Tuning an antibody against intraflagellar transport protein 88

The target was a metazoan intraflagellar transport protein 88 homolog, possibly a single domain of it, and the binder was an antibody Fv. All complexes here were modeled, and all binding outcomes are predictions drawn from those models.

Target sequence: MTPHYANPDTESFRYYPSNIDVIEWLGAYYIETQFCEKAIQFFERATLIQPTQVKWQLMVASCYRRSGNYQKALETYKDIHRKFPENVECLRFLVRLCTDMGLNEVQEYATKLKKVEKMKEIREQVNHFAFKKLFPSLLKPFCVIKHLF

Starting design: VH: DVQLQESGPSLVKPSQTLSLTCSVTGDTVFELFWSWIRKFPGNRLEYMGYVGFFGYEKYNPSLKSRISITRDTSKNQYYLDLNSVTTEDTATYYCANSVKSYWGQGTLVTVSA VL: DIVLTQSPATLSVTPGNSVSLSCRASQSDTTQYHWYQQKSHESPRLLIKFVNQKNSGIPSRFSGSGSGTDFTLSINSVETEDFGMYFCQQSDPSASTFGGGTKLEIK

Predicted structure:
């Protein structure tokens, strides 16, 4: 059974859906229509349902950023980075936000971002090599050599 | 304000893959949903699908496995790939944001031998 | 799958008169129904979202109503700029469809 949707203008927001896909869609709607406080409530509820899914916390930070509360957005991204230090998207937003705010911390986050991006490239290369060793007849050989240089 | 612009070929041969690009300014394609819609001759609109914030794609069941919608956050673009096209895929293709308050201008794609 | 049936297919009206455009859903799964206007050689324009909420910048002569499976776009005192195609859309996250459209033309 699909969860009930509330019409934002005709309902008092009494009915909050529990389906995560519906929550994502309604959260996007609230951001795009500038109901950021309502969107935050939705994404915070989603975080309780899926606490290991970092994207819900990123959406809360996005709500603060889009509503112009840059200081709260910065605090939220820093908290996310502390919990998920290898999340590339969080680091990208920290770099962008620090740049826009003129903060010296931008260099620290930019360095961390480059490190994390490099580590992900190396891991993808290793996984490709491992797959190639297990299933050599399924792969063509030449991409790996370019990647190492 | 958000602006969307479609680009790609205007003519594609049957059995080939139709590939379109939507370039977005004023918002990031990393966040929210980004959709493709097409209008057939005769003014019928068809919602094709979207790519969402979590990397989740949703596609119109009528397009099943022949459609792919992807994004590139570094270029702030998202893409439509429609495989194995036929003349029935001739349409004007639009990109649009989540709530469809912003649409691209549309690009006519003709599928013809 | 939800089928949206719009009626009439063509509606001829004299400017200054009021009209109602109908959209009927084959089943009632959601309240996420939207209305779009499309004039010749233009992109669709969102008029009404979520049955009855006017989009930003939409004139007050446009309104939406309905429930269950029956939805209506009303245009009070049609103006010459209003002629064109009108589409309803259901935007259930599991599936999304457009109606076949109503052409509003000068009588």
């Amino acid at each position: 059974m699909t969860p009930h949707y509330a019409n934002p203008d005709t309902e008092s927001f009494r009915y909050y859906p529990s389906n995560i896909d519906v929550i994502e869609w309604l959260g996007a709607y609230y951001i795009e229509t500038q109901f950021c406080e309502k969107a935050i409530q939705f994404f915070e509820r989603a975080t309780l349902i899926q606490p290991t899914q970092v994207k819900w916390q990123l959406m809360v930070a996005s709500c603060y950023r889009r509503s112009g509360n840059y200081q709260k957005a910065l605090e939220t991204y820093k908290d996310i980075h502390r919990k998920f230090p290898e999340n590339v998207e969080c680091l990208r937003f920290l770099v962008r936000l620090c740049t826009d705010m003129g903060l010296n911390e931008v260099q620290e986050y930019a360095t961390k971002l480059k490190k994390v991006e490099k580590m992900k490239e190396i891991r993808e290369q290793v996984n490709h090599f491992a797959f190639k060793k297990l299933f050599p007849s399924l792969l063509k050989p030449f991409c790996v050599i370019k990647h190492l240089f | 304000d958000v602006q969307l612009q479609e680009s790609g070929p205007s003519l594609v041969k049957p059995s080939q893959t139709l590939s379109l690009t939507c370039s977005v300014t004023g918002d990031t394609v990393f966040e929210l949903f980004w959709s493709w819609i097409r209008k057939f001759p005769g003014n019928r609109l068809e919602y094709m699908g979207y790519v969402g914030f979590f990397g989740y794609e949703k596609y119109n069941p009528s397009l099943k496995s022949r459609i792919s919608i992807t994004r590139d956050t570094s270029k702030n673009q998202y893409y439509l790939d429609l495989n194995s096209v036929t003349t029935e895929d001739t349409a004007t293709y639009y990109c649009a944001n989540s709530v469809k308050s912003y649409w691209g201008q549309g690009t006519l794609v003709t599928v013809s031998a | 799958d939800i089928v949206l049936t719009q009626s009439p297919a063509t509606l001829s009206v004299t400017p200054g008169n009021s009209v109602s455009l109908s959209c009927r859903a084959s089943q009632s799964d959601t309240t996420q129904y939207h209305w779009y206007q499309q004039k010749s050689h233009e992109s669709p324009r969102l008029l009404i979202k979520f049955v009855n909420q006017k989009n930003s910048g939409i004139p007050s002569r446009f309104s939406g109503s309905g429930s269950g499976t029956d939805f209506t776009l009303s245009i009070n005192s049609v103006e010459t700029e209003d002629f064109g195609m009108y589409f309803c859309q259901q935007s259930d996250p599991s599936a999304s469809t457009f109606g076949g459209g109503t052409k509003l033309e000068i009588k």

H: and L: mark the antibody's heavy and light chains, each numbered sequentially. Residues without a prefix belong to the target.

The starting design sat against a mostly helical surface. In CDR-H1, H:D27 formed a salt bridge with R66, H:E31 paired with R65 and R66, and H:L32 and H:F33 lay along the helix running from E24 to E32. CDR-H2 reached K55 and M59, CDR-H3 met Y29 and E32, and the light chain gathered around W25. Each round tested mutations on the incumbent, the best design so far.

1. The first round changed H:K to I at position 58 and L:Q to I at position 32. The lysine, in CDR-H2, had no steady target contact, while the CDR-L1 glutamine touched Y5 and W25. Computed binding stayed about level, and the incumbent remained. In a shifted pose, H:I58 reached D21, but L:I32 kept only W25 and L:F50 lost it, so gains and losses may have canceled.

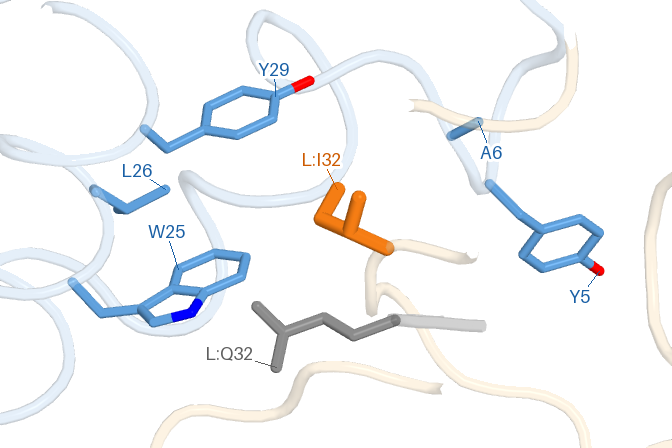
L:Q to I at position 32 near Y5 and W25, with the old side chain gray, the new one orange and target residues blue. These views use one predicted model apiece and draw its polar contacts as dashes; only those that persist from model to model count as bonds in the text.

2. Next came H:F to R at position 30 and H:F to M at position 53, replacing rings that rested on E89 and F93, and on K55 and M59, respectively. The pair was predicted to be harmless but was not adopted. The pose moved, and H:R30 gained a salt bridge to E89, perhaps offset by nearby R92. H:M53 met E24, F43, W56 and M59, suggesting that a long, flexible hydrophobe could replace the ring.

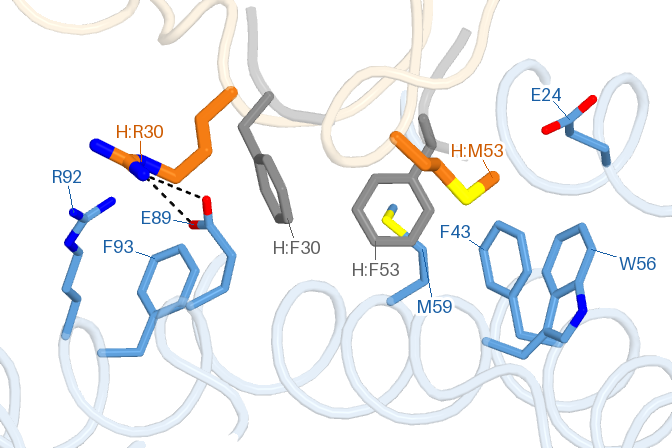
H:F to R at position 30 and H:F to M at position 53, with E89, R92, W56 and M59.

3. This round tried H:F to Y at position 54, which touched K55, and L:Q to V at position 32, beside Y5 and W25. Predicted binding hardly changed, so the incumbent stayed. As the pose shifted, H:Y54 added L58, while L:V32 gave up W25 and H:E31 left F93. It looked like an even trade.

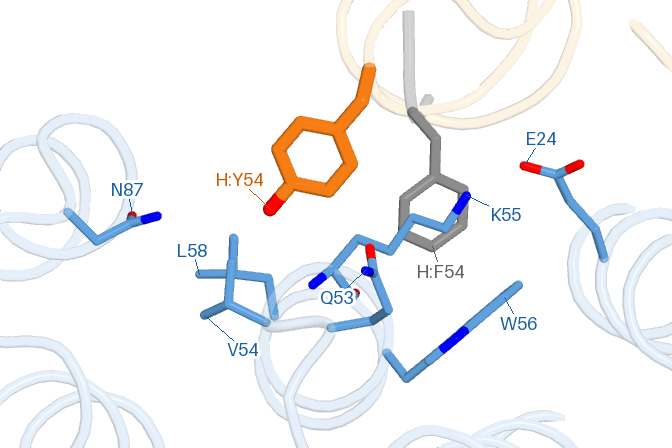
H:F to Y at position 54, near K55 and L58.

4. H:D to P at position 27 replaced an aspartate that paired with R66 but sat near the like-charged E32. L:D to L at position 29 changed a residue that only grazed T2. Computed binding went down sharply, and no reliable pose emerged. Proline cannot form the salt bridge and restricts the backbone, either of which might have hurt.

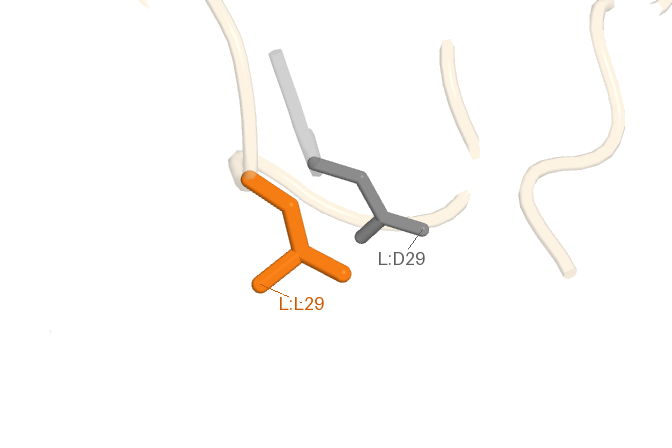
L:D to L at position 29, with no target residue close enough to draw.

5. Three mutations came together: H:D to T at position 27, H:F to L at position 53 and L:T to F at position 30. The old residues met R66, the K55 and M59 patch, and the fringe of Y5, respectively. The set was predicted to impair binding, and its placement was uncertain. Losing the acid or shortening H:F53 could explain this, though the bulky light-chain addition could not be excluded.

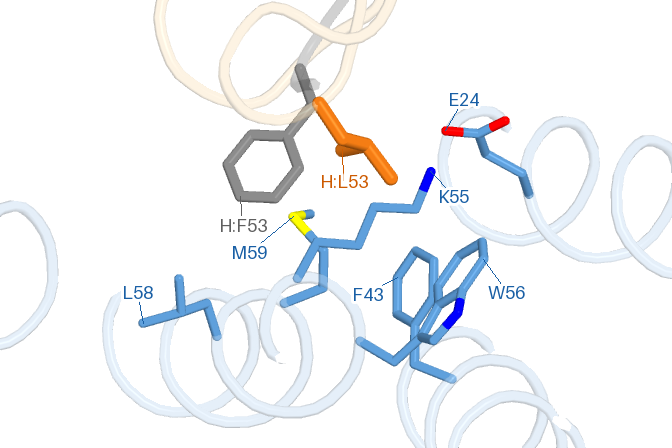
H:F to L at position 53, near K55, W56 and M59.

6. H:D to P at position 27 again removed the partner of R66, now alongside H:F to N at position 33, whose ring lay on E24 and W25. The result was a large predicted loss, with no dependable pose. Beyond the missing salt bridge, a small polar amide was probably a poor cover for tryptophan.

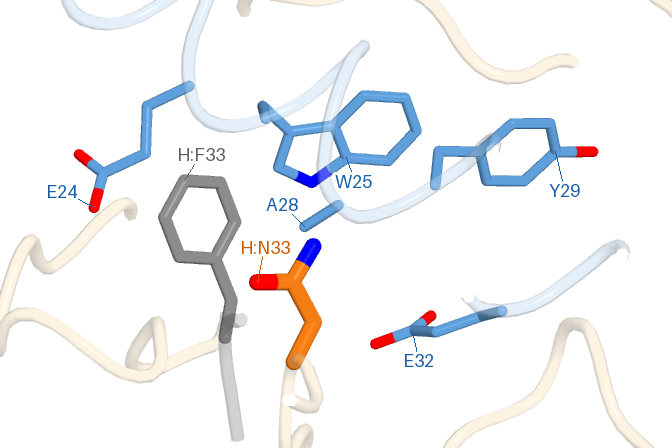
H:F to N at position 33, near E24, W25 and A28.

7. H:F to A at position 54 trimmed the ring touching K55, and L:Q to L at position 32 altered the contact with Y5 and W25. Expected affinity was essentially unchanged, and the starting design stayed on. In the adjusted pose, H:A54 still touched K55, H:Y56 joined it, and L:L32 kept W25. The ring at H:54 appeared dispensable.

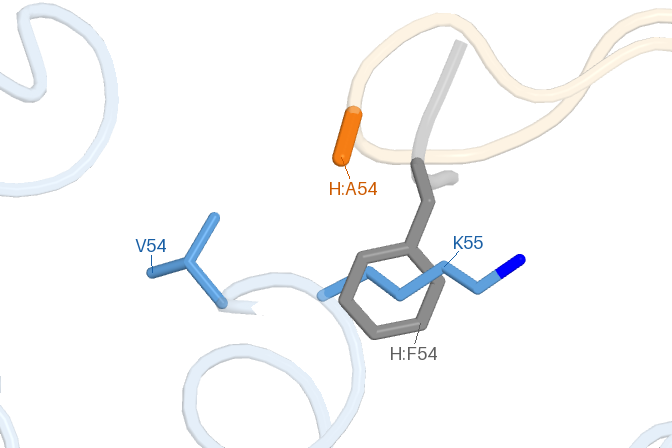
H:F to A at position 54 near V54 and K55, with the old binder laid onto the new pose.

8. H:F to D at position 53 put an acid where the ring had met K55 and M59. It came with L:D to N at position 29, at the edge of T2. These were predicted to be harmful, and the model could not settle on a pose. Any attraction to K55 may have been outweighed by lost hydrophobic packing and the nearby E24.

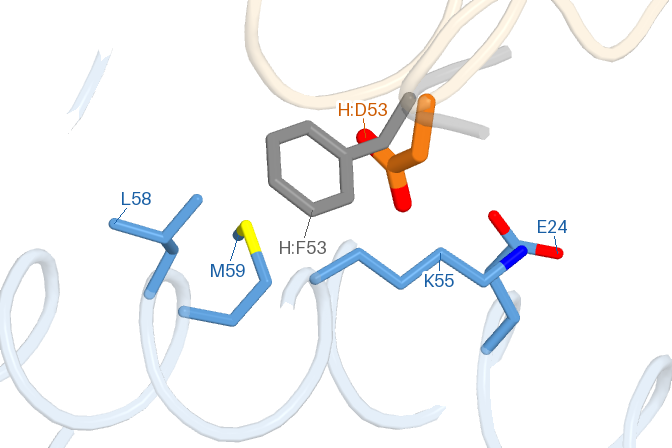
H:F to D at position 53, near E24, K55 and M59.

9. The mutations were H:F to I at position 33, on E24 and W25, and L:A to L at position 95, a CDR-L3 residue with no steady contact. Computed binding went up, making this the new incumbent. H:I33 kept both neighbors and added A28, while L:L95 stayed off the target. The pose shifted, giving H:F53 a backbone hydrogen bond to E24 and bringing H:F54 to I20 and H:F30 to L58. A more compact hydrophobe may have let the heavy chain settle, although an indirect contribution from L:L95 remained possible.

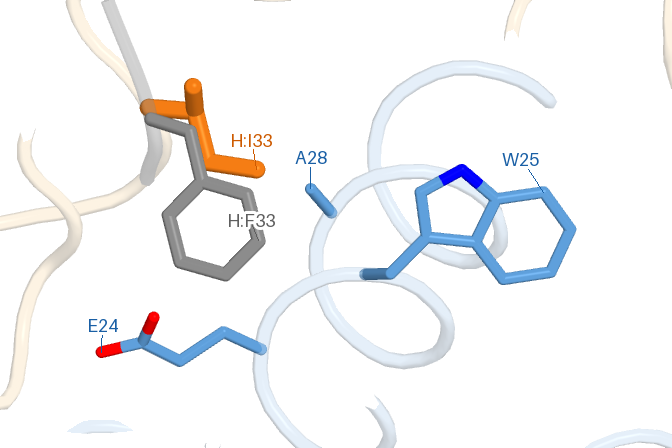
H:F to I at position 33, with E24, W25 and A28.

10. H:G to W at position 26 enlarged a residue with no steady contact. H:E to N at position 31 replaced one that bridged to R65 and R66, hydrogen-bonded to S62 and touched M59 and F93. The pair was expected to reduce affinity greatly, and gave no trustworthy pose. A shorter, neutral side chain could not keep those salt bridges, and tryptophan may also have strained the loop.

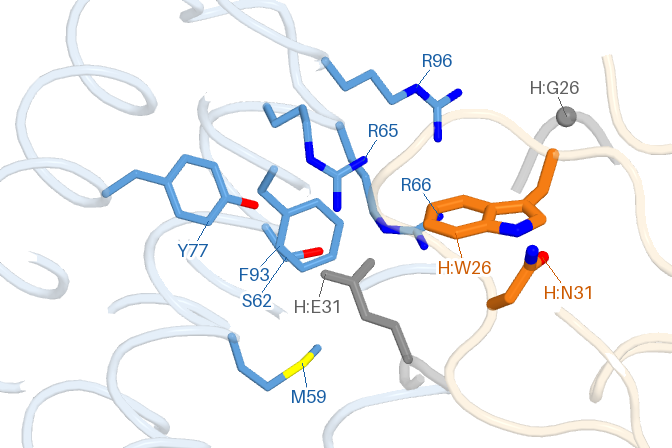
H:G to W at position 26 and H:E to N at position 31 near S62, R65 and R66, laid onto the earlier pose.

11. H:F to A at position 54 returned, with the ring now touching I20, E24, K55 and W56. Its partner was H:V to L at position 99, a CDR-H3 residue resting on E32. A large predicted gain made this the incumbent. H:A54 kept its backbone hydrogen bond to E24, and H:L99 added T33 and a backbone hydrogen bond to E32. H:F53 reached F43, while H:Y56 met E24 and hydrogen-bonded to Q50. Removing the ring may have made room for its neighbors as leucine extended the contact, but the two effects were not separated.

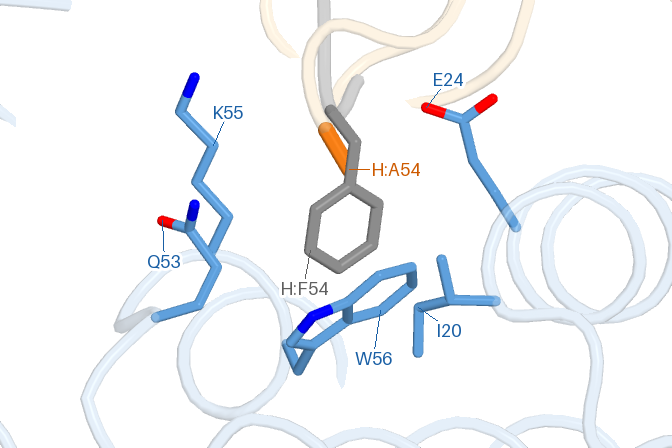
H:F to A at position 54, near I20, E24, K55 and W56.

12. This round combined H:F to D at position 30, H:K to I at position 58 and L:S to G at position 94. The ring had touched L58, E89 and F93, the lysine now paired with D21, and the serine had no steady contact. Together they were predicted to improve binding and were carried forward. H:D30 and L:G94 made backbone hydrogen bonds to K55 and W25, respectively, and H:I58 lay against D21. Those bonds perhaps outweighed the lost salt bridge, the light chain's lost contacts with P8 and D9, and the acids now close to E89.

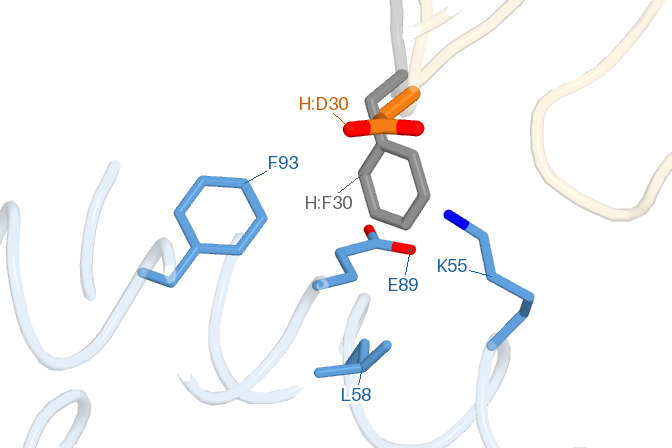
H:F to D at position 30, near K55, L58, E89 and F93.

13. H:Y to F at position 50 removed a hydroxyl from a CDR-H2 ring on W25. L:P to V at position 93 replaced a proline nestled against Y5, V22 and W25. Computed binding fell steeply, leaving the pose unresolved. Both flanked W25, so that site may depend on the proline's rigid shape, the hydroxyl or both.

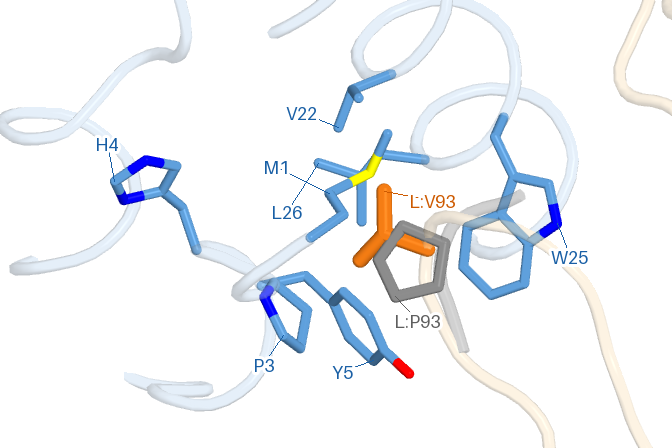
L:P to V at position 93 near Y5, V22 and W25, laid onto the earlier pose.

14. Next were H:F to V at position 53, H:S to E at position 98 and L:F to L at position 50. H:F53 sat among E24, F43, K55, W56 and M59, H:S98 touched E32, and L:F50 covered Y29 and T33. The trio was predicted to be very harmful, with no convincing pose. Plausible causes included shrinking either ring and placing an acid beside E32.

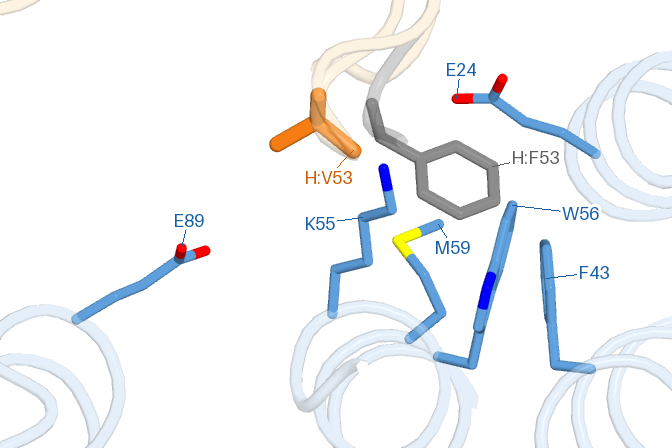
H:F to V at position 53, near F43, W56 and M59.

15. H:D to L at position 27 removed the charge facing R66, and H:I to L at position 58 reshaped the side chain on D21. This was a predicted loss. Neither leucine held a steady contact, and H:S98 left E32, although H:I33 picked up E24. The missing salt bridge was a likely contributor, consistent with the other replacements of H:D27.

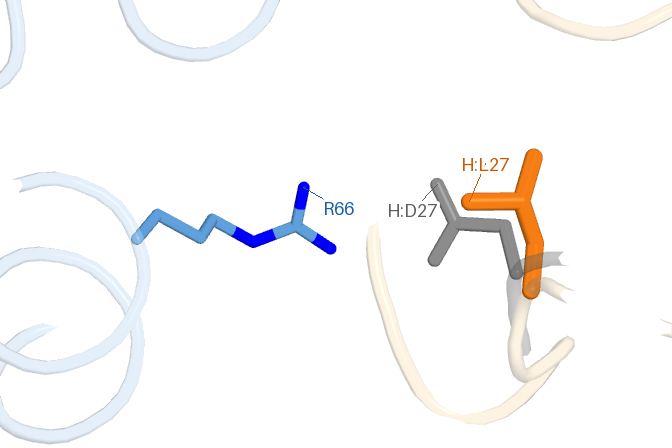
H:D to L at position 27, with R66.

16. H:F to R at position 53 and H:I to R at position 58 replaced the ring beside W56 and M59 and the isoleucine on D21. They were expected to reduce affinity severely, and no pose was reliable. Despite acids nearby, arginine at H:53 would probably have pressed a charge into a hydrophobic patch next to K55.

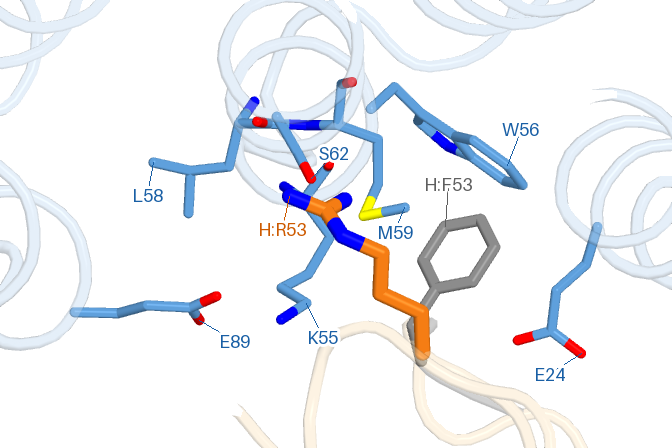
H:F to R at position 53 near K55, W56 and M59, laid onto the earlier pose.

17. H:D to T at position 27 took away the salt bridge to R66, while H:L to V at position 32 shortened a side chain touching A28, I31, E32 and R66. Computed binding went far down, without a credible pose. Weakening two neighboring contacts with R66 may have unseated CDR-H1.

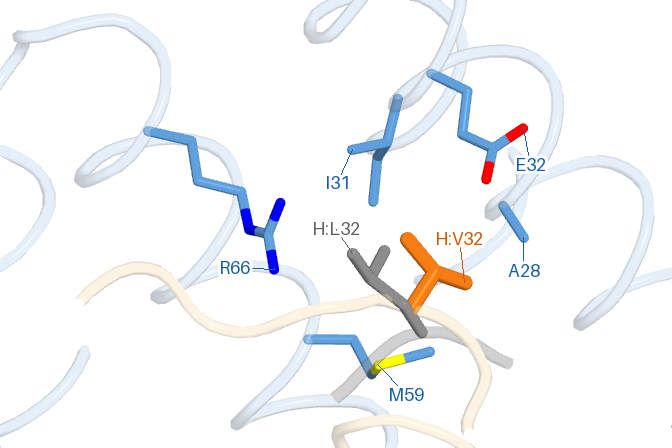
H:L to V at position 32, near A28, I31, E32 and R66.

The best design came from round 12 and carried the mutations of rounds 9, 11 and 12. Its modeled interface was confident, and its predicted binding far exceeded that of the start.

Final design: VH: DVQLQESGPSLVKPSQTLSLTCSVTGDTVDELIWSWIRKFPGNRLEYMGYVGFAGYEIYNPSLKSRISITRDTSKNQYYLDLNSVTTEDTATYYCANSLKSYWGQGTLVTVSA VL: DIVLTQSPATLSVTPGNSVSLSCRASQSDTTQYHWYQQKSHESPRLLIKFVNQKNSGIPSRFSGSGSGTDFTLSINSVETEDFGMYFCQQSDPGLSTFGGGTKLEIK

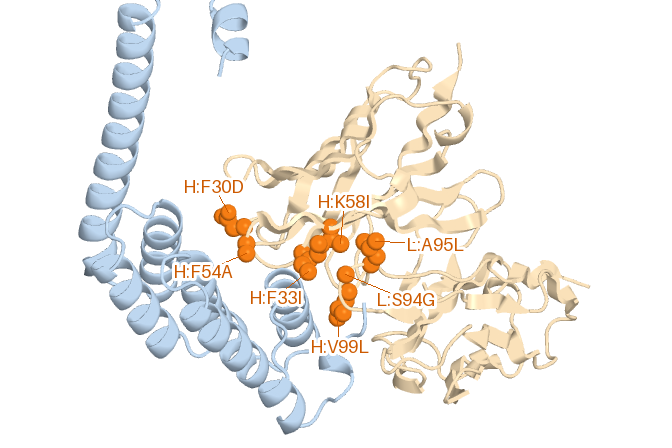
The final complex, with the target pale blue, the binder pale orange and side chains that differ from the start as orange spheres.

Because mutations always came in groups, what this target wants has to be inferred. The predictions favored acids at H:27 and H:31 facing the R65 and R66 patch, with leucine at H:32 alongside. They favored a large hydrophobe at H:53 against F43, W56 and M59: phenylalanine was retained, and methionine was tolerated on the starting design. Around W25, they favored H:I33, H:Y50, L:P93 and the backbone of L:G94. Along Y29, E32 and T33, they favored H:L99, L:F50 and the small H:S98. Near E24, the preferred arrangement was a small H:A54 making a backbone hydrogen bond, with H:Y56 reaching Q50. H:30 and L:32 appeared more forgiving.

The predictions argued against removing either of those CDR-H1 acids, putting a charged or shorter side chain at H:53, making H:33 polar, adding an acid beside E32, or disturbing the residues that cradled W25 in the final design.